Client: The target is an HNH domain-containing protein from Methanocorpusculum, possibly just one domain of it. The site spans helices, strands and loops, and the binder is a nanobody.

Target sequence: MVFTEDVVKNAFDRVNGYCQVCGKKLVYANRGSVQGRGGWDARHIKPVIEGGKDEVRNCMIVCMGCFDKPAPVRSENPPPARPEGLHFGERRK

Starting nanobody: QLQLVESGGGLVQPGGSLRLSCEASGFALSNLTGGWYRQAPGKQRELVAFITRTDFTNYADSVKGRFTISRDNAKNTVYLQMNSLRPEDTAIYYCAAFTLRGGEVYSYWGKGTPVTVSS

How do they meet?

Consultant: All structures here are computer models, and all effects on binding are predictions drawn from them, not measurements. Numbering runs sequentially along each chain, without an antibody scheme. The binder's CDR1 loop reaches target Gln20 and Glu76 to Pro78, CDR2 lies along target Val15 to Gly23, and CDR3 covers target Ile45, Met60 and Phe67.

Client: The first round makes S30N and L100V in the binder. What happens?

Consultant: They are predicted to be tolerated, with no real gain, so the parent sequence, our best so far, stays. Binder Val100 keeps leucine's contact with target Phe67 and adds target Val21 and Val62, while position 30 hardly participates. CDR1 loses contacts with target Glu76 and Pro78, perhaps offsetting the extra packing.

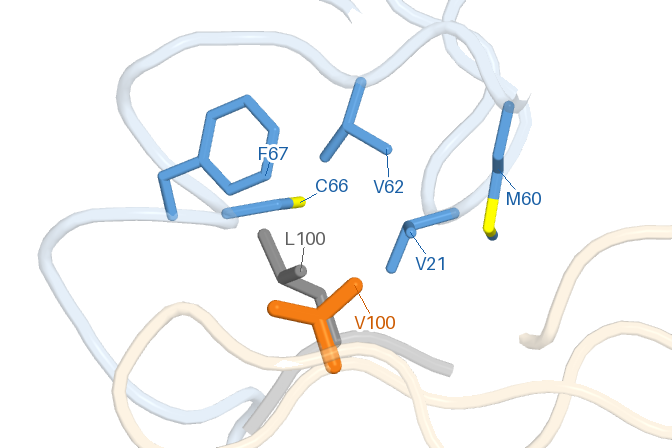
L100V is shown with the old side chain gray, the new one orange, and target residues including Val21, Val62 and Phe67 blue. The close-ups each come from a single predicted structure, whose polar contacts are dashed; the text follows the consensus of the predictions, so the two can differ.

Client: What about N58R, V105L and Y108F?

Consultant: These are predicted to be severely damaging, and no reliable binding arrangement emerges. Binder Asn58 normally hydrogen-bonds to target Asn16 and the Val15 backbone, which a long arginine may be unable to copy. Leucine could also disturb binder Val105's fit against target Arg43, Ile45 and Met60.

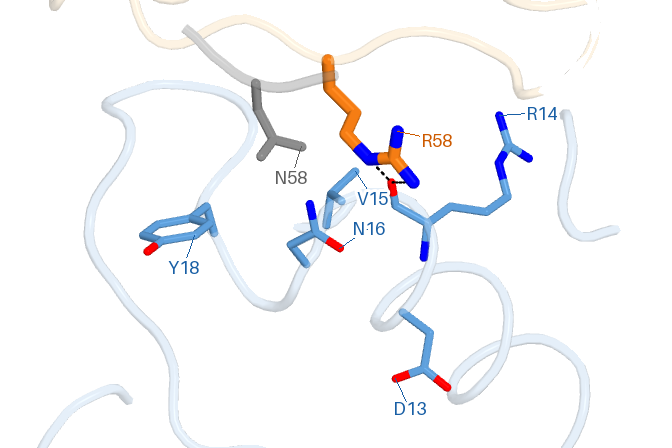
N58R appears beside target Arg14, Val15 and Asn16.

Client: And F56G with S107R?

Consultant: The pair is computed to be strongly unfavorable, leaving the binder's placement uncertain. Glycine removes the ring that rests on target Tyr18 and Gly23, while arginine adds bulk and charge near target Ile45. Either could be responsible.

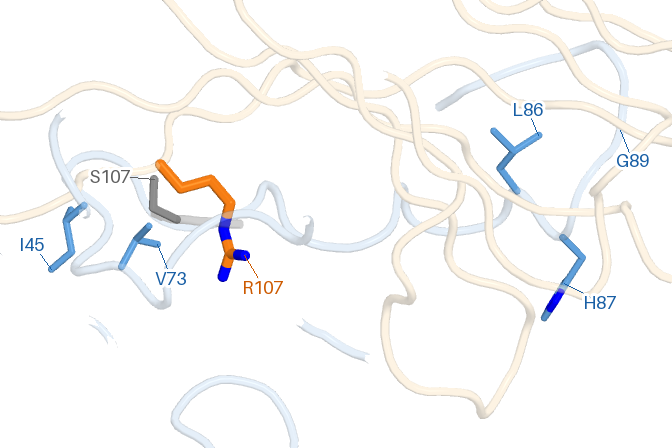
S107R is drawn with target Ile45, Val73 and Leu86.

Client: How do F50G, F98W and R101M fare?

Consultant: They are predicted to be very damaging, with no trustworthy complex. Binder Phe50 ordinarily covers target Val15 and Gln20, and binder Phe98 meets target Met60, so this may hollow out one spot and crowd another. Binder Arg101 only grazes the target.

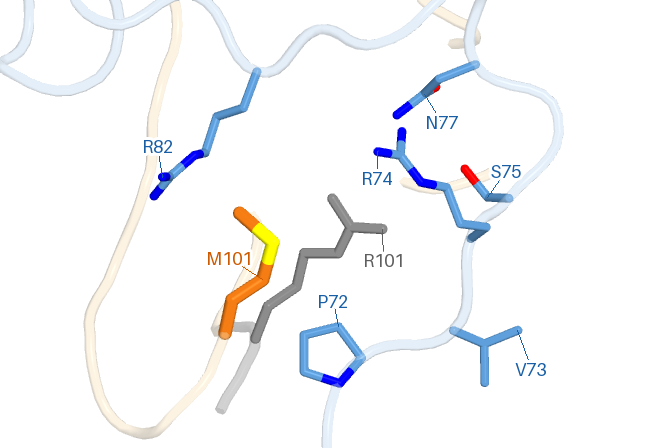
R101M is overlaid on the earlier pose, near target Val73 and Asn77.

Client: What do T52Y and T54W do?

Consultant: This round is computed to be highly unfavorable, and the binder finds no convincing position. Binder Thr52 sits against target Val21 and Cys22, with binder Thr54 just brushing that cysteine. Two large rings may not fit there.

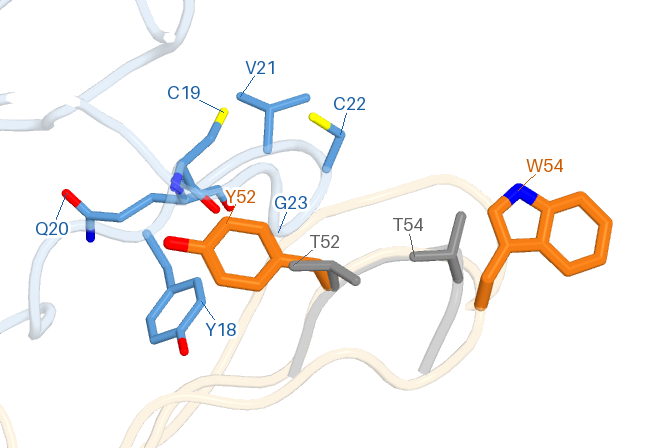
T52Y and T54W are superimposed on the earlier pose, by target Val21 and Cys22.

Client: And A28Y alone?

Consultant: It is predicted to be advantageous and enters the parent sequence. Alanine's backbone hydrogen bond to target Asn77 gives way to tyrosine packing on target Asn77, Pro78 and Pro79. Aromatic rings pair well with prolines, which plausibly outweighs losing that bond and binder Asn31's bond to target Glu76.

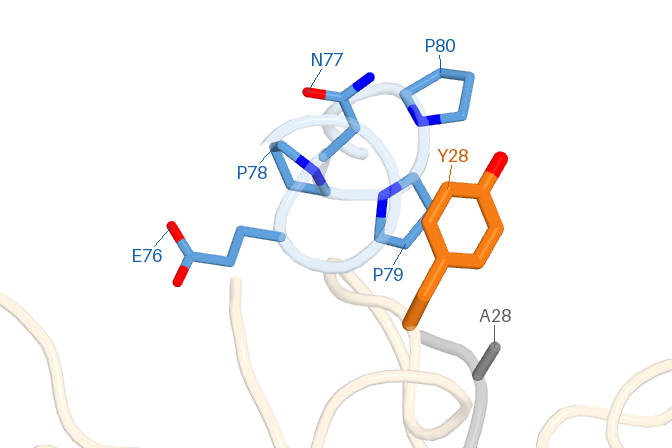
A28Y is shown with target Asn77, Pro78 and Pro79.

Client: What comes of adding N31F and R53Y?

Consultant: Together they are computed to be favorable, and both carry forward. Binder residue 31 shifts from target Ser75 to Pro72 and Arg74. Binder Tyr53 packs against target Val21, Cys22, Ala71 and Pro72, whereas arginine makes only glancing contact. That largely nonpolar patch seems suited to a ring, though neither mutation is tested alone.

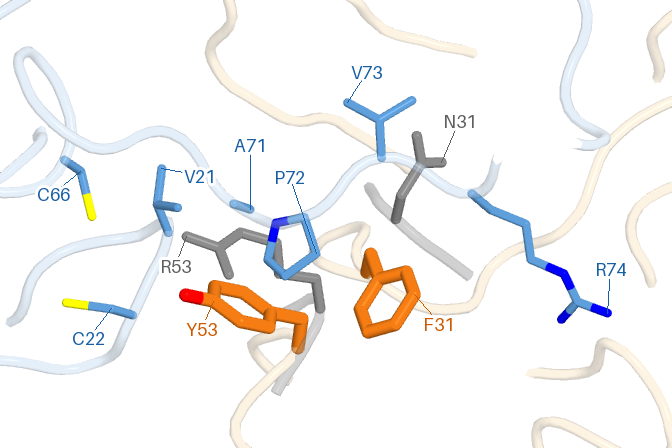
R53Y and N31F appear with target Val21, Cys22, Pro72 and Arg74.

Client: Does E104S matter?

Consultant: It is predicted to be tolerated but brings no gain and is not kept. Binder Glu104 only skims target Arg82, and serine has no lasting contact, so little seems at stake.

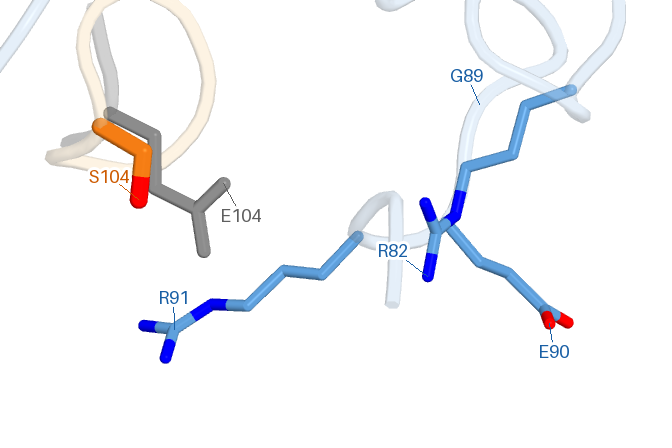
E104S is drawn near target Arg82 and Glu90.

Client: What about the reversions Y28A and Y53R?

Consultant: They are computed to be unfavorable, so both tyrosines stay. Alanine gives up contact with target Arg74, Glu76 and Asn77. Arginine hydrogen-bonds to the target's Val21 backbone, apparently too little to replace the packing of two rings.

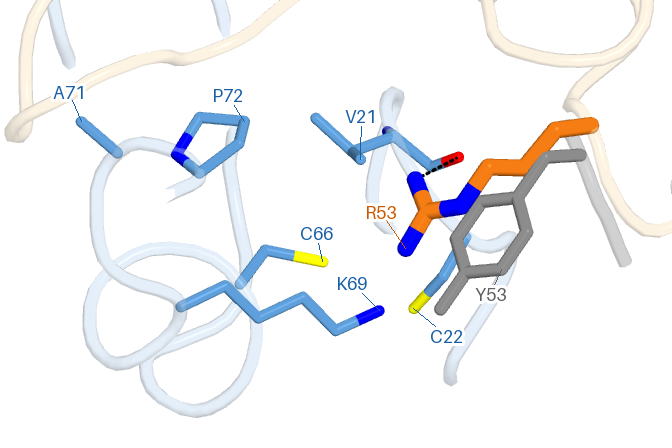
Y53R is shown among target Val21, Cys22, Ala71 and Pro72.

Client: How about F27M with G103L?

Consultant: The combination is predicted to be damaging. Methionine loses binder Phe27's light touch on target Asn77 and Pro78. Leucine keeps glycine's backbone bond to target Arg43 and adds packing on target Phe67, while binder Phe50 leaves target Cys19. These mixed changes do not clearly explain the result.

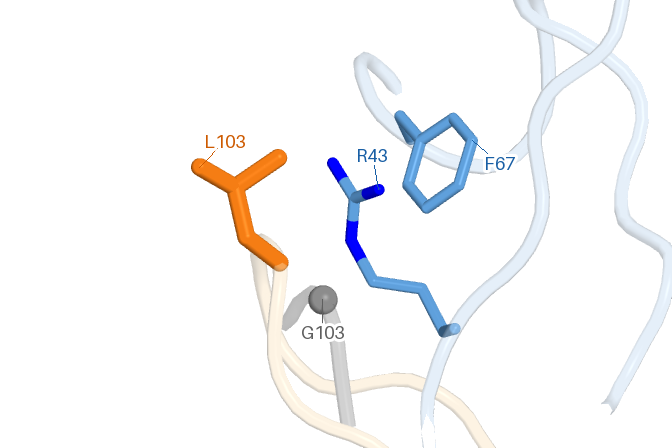
G103L appears with target Arg43 and Phe67.

Client: And Y108W?

Consultant: This mutation is predicted to be tolerated, leaving the parent sequence unchanged. Tryptophan turns a marginal contact with target Pro80 into packing, while the salt bridge from binder Glu46 to target Arg14 disappears, possibly an even trade.

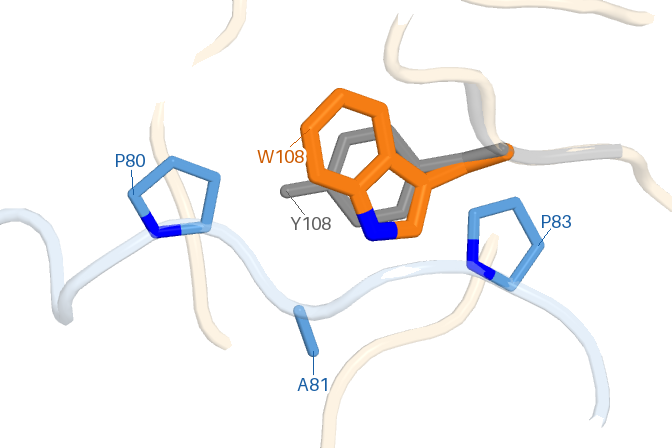
Y108W is drawn beside target Pro80, Ala81 and Pro83.

Client: What happens with T33W and L100A?

Consultant: They are computed to be strongly unfavorable, with no dependable docking. Binder Thr33 hydrogen-bonds to the target's Gln20 backbone, where tryptophan may be too large. Alanine probably cannot reach target Phe67 as leucine does.

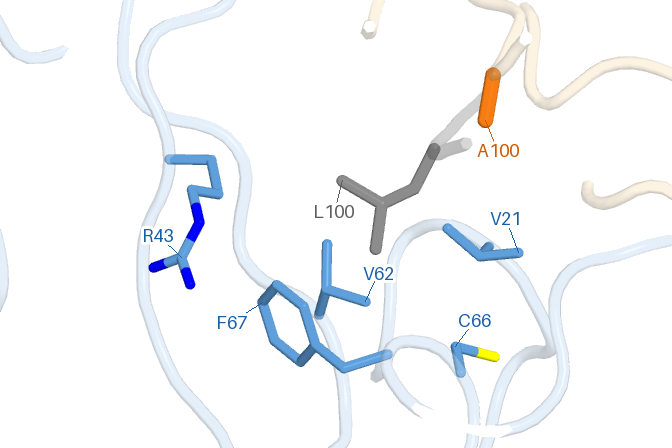
L100A is laid onto the earlier pose, near target Val62 and Phe67.

Client: And Y28R with Y108F?

Consultant: That pair is predicted to be damaging. Arginine merely brushes target Asn77, losing tyrosine's packing and backbone bond, and its charge may sit poorly near target Arg74. Binder Phe108 has no stable contact, though tyrosine there has little to lose.

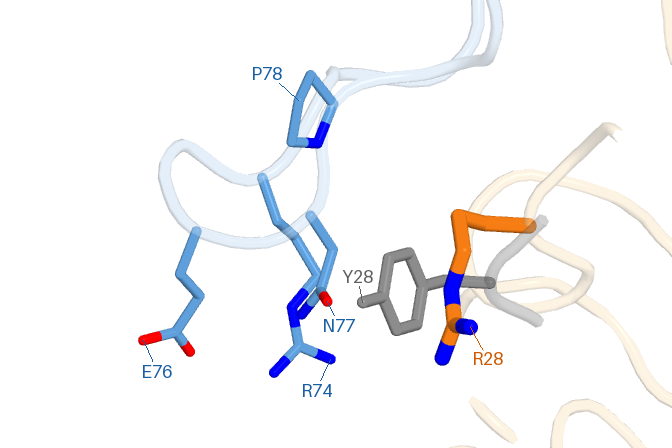
Y28R is shown with target Arg74, Glu76 and Asn77.

Client: What about Y28A, E104R and S107A?

Consultant: They are predicted to be tolerated, with no gain to carry forward. Binder Ala28 loses the ring's packing but here retains the backbone bond to target Asn77, and the other two positions remain peripheral. Binder Tyr28 thus appears dispensable in some combinations.

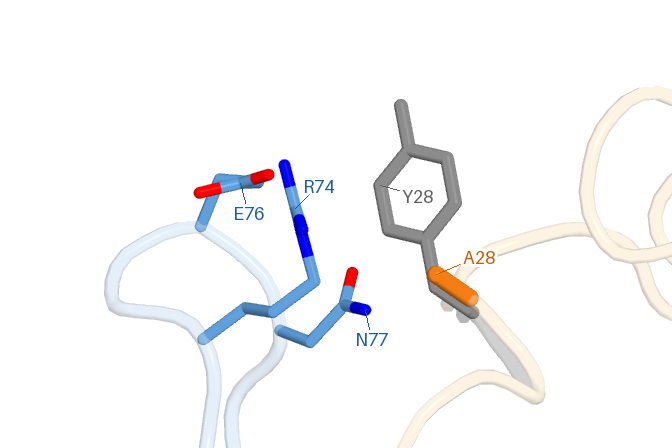
Y28A appears alongside target Arg74, Glu76 and Asn77.

Client: How does Y106P do?

Consultant: It is predicted to be severely damaging, and the complex cannot be placed with confidence. Binder Tyr106 lies against target Pro80 and Arg82. Proline removes that aromatic ring, but also restricts the backbone and lacks an amide hydrogen, so it may distort CDR3.

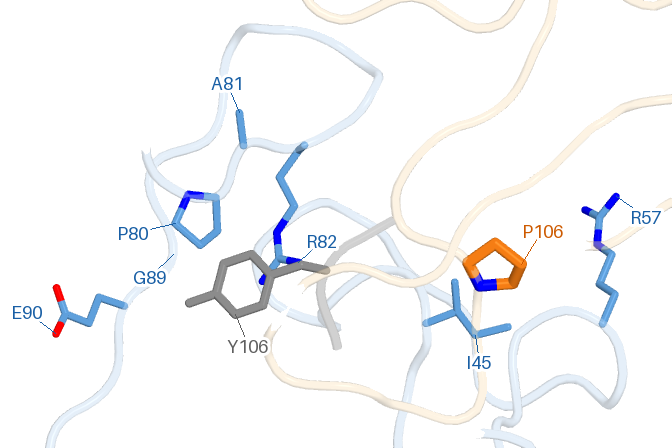
Y106P is overlaid on the earlier pose, by target Pro80 and Arg82.

Client: And Y28I with E104P?

Consultant: This round is computed to be highly unfavorable. Isoleucine keeps the backbone bond to target Asn77 but loses tyrosine's packing, and binder Pro104 has no persistent contact. The contacts hardly explain so large a drop; proline may again strain CDR3.

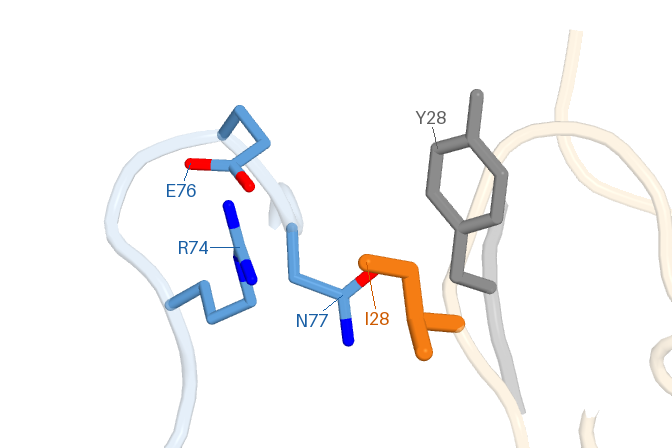
Y28I is drawn with target Arg74, Glu76 and Asn77.

Client: What do F98L and Y106R give?

Consultant: They are predicted to be advantageous and join the parent sequence. Binder Leu98 retains target Met60 and adds target Ile45, suggesting that a branched aliphatic chain suits this patch. Binder Arg106 loses tyrosine's contacts, so the earlier trouble with Y106P probably lies in the backbone. Elsewhere, binder Thr33 gains packing on target Gln20, while the salt bridge to target Arg14 goes. Neither mutation can take sole credit.

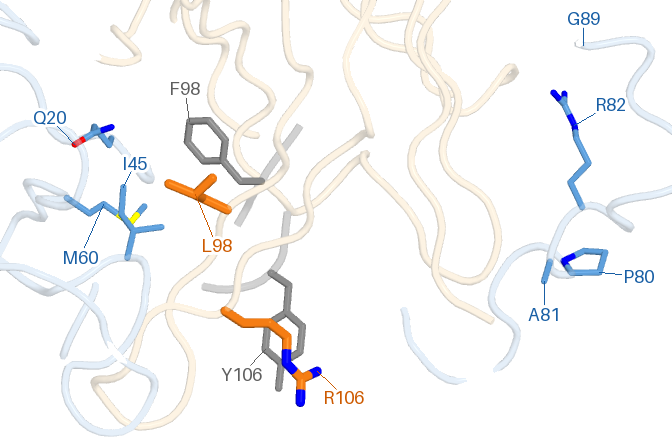
F98L and Y106R are shown with target Ile45, Met60, Pro80 and Arg82.

Client: How about Y28I, F31N and R106E?

Consultant: The trio is computed to be favorable and is kept. Binder Ile28 rests on target Arg74 and Glu76, giving up target Asn77 to Pro79. Binder Asn31 trades target Pro72 for Val73, stays against target Arg74 and hydrogen-bonds to its backbone. Binder residue 106 still lacks a steady partner. CDR1 may fit this loop better, though the charge reversal could also contribute.

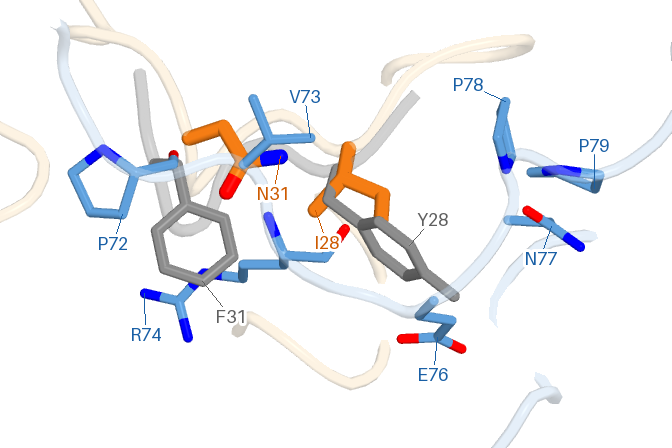
Y28I and F31N appear beside target Val73, Arg74 and Glu76.

Client: And G26L, I28H and T54Y?

Consultant: These are predicted to be very damaging, and the binder docks differently. Neither binder Leu26 nor His28 holds the target. Binder Thr54's packing and hydrogen bond at target Cys22 give way to tyrosine contacts with target Val21, Met60 and the Pro70 backbone. The ring may not fit the original arrangement, although the CDR1 mutations could share the blame.

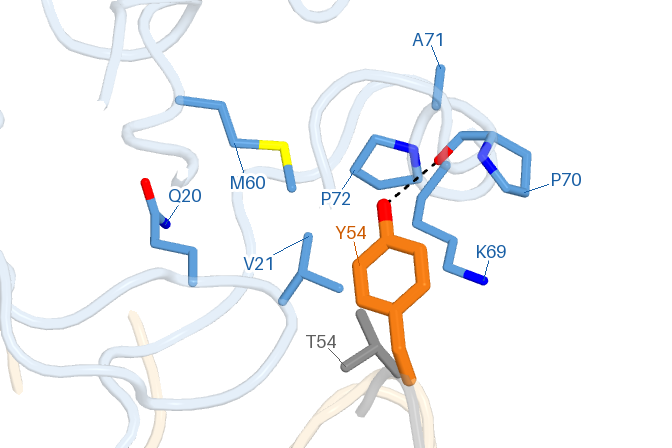
T54Y is shown with the old binder laid onto the new pose, near target Val21, Met60 and Pro70.

Client: Which design is best overall?

Consultant: The one carrying A28I, R53Y, F98L and Y106E relative to the start, which is computed to be far more favorable than the original.

Its sequence: QLQLVESGGGLVQPGGSLRLSCEASGFILSNLTGGWYRQAPGKQRELVAFITYTDFTNYADSVKGRFTISRDNAKNTVYLQMNSLRPEDTAIYYCAALTLRGGEVESYWGKGTPVTVSS

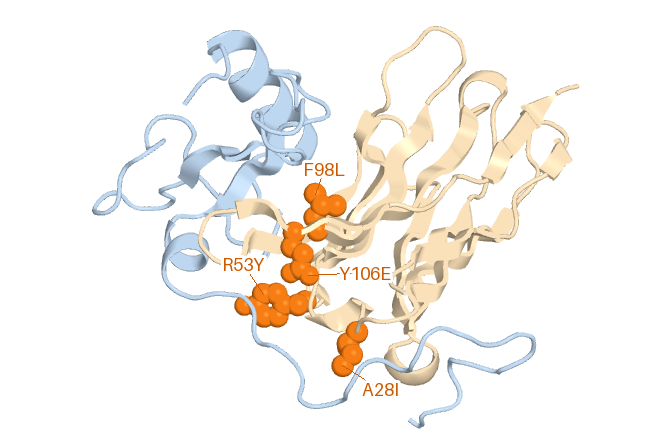
The final complex shows the target in pale blue, the binder in pale orange, and side chains that differ from the start as orange spheres.

Client: So what does this target want from a binder?

Consultant: The predictions favor aromatic rings at binder positions 50, 53 and 56, covering the target's Val15 to Gly23 stretch and its Ala71 and Pro72. Around them, small polar binder residues Thr33, Thr54 and Asn58 hydrogen-bond to the target backbone, and Thr52 supplies compact packing. In CDR3, they favor aliphatic Leu98, Leu100 and Val105 against target Ile45, Met60 and Phe67. In CDR1, Ile28, Ser30 and Asn31 gather around target Arg74, although the preferred residue at binder position 28 depends on accompanying mutations.

The predictions argue against proline at binder positions 104 and 106, glycine replacing the CDR2 phenylalanines, and bulky replacements for the small residues at 33, 52, 54 and 58. Most of those warnings come from combined mutations, so the blame on any one position remains an inference.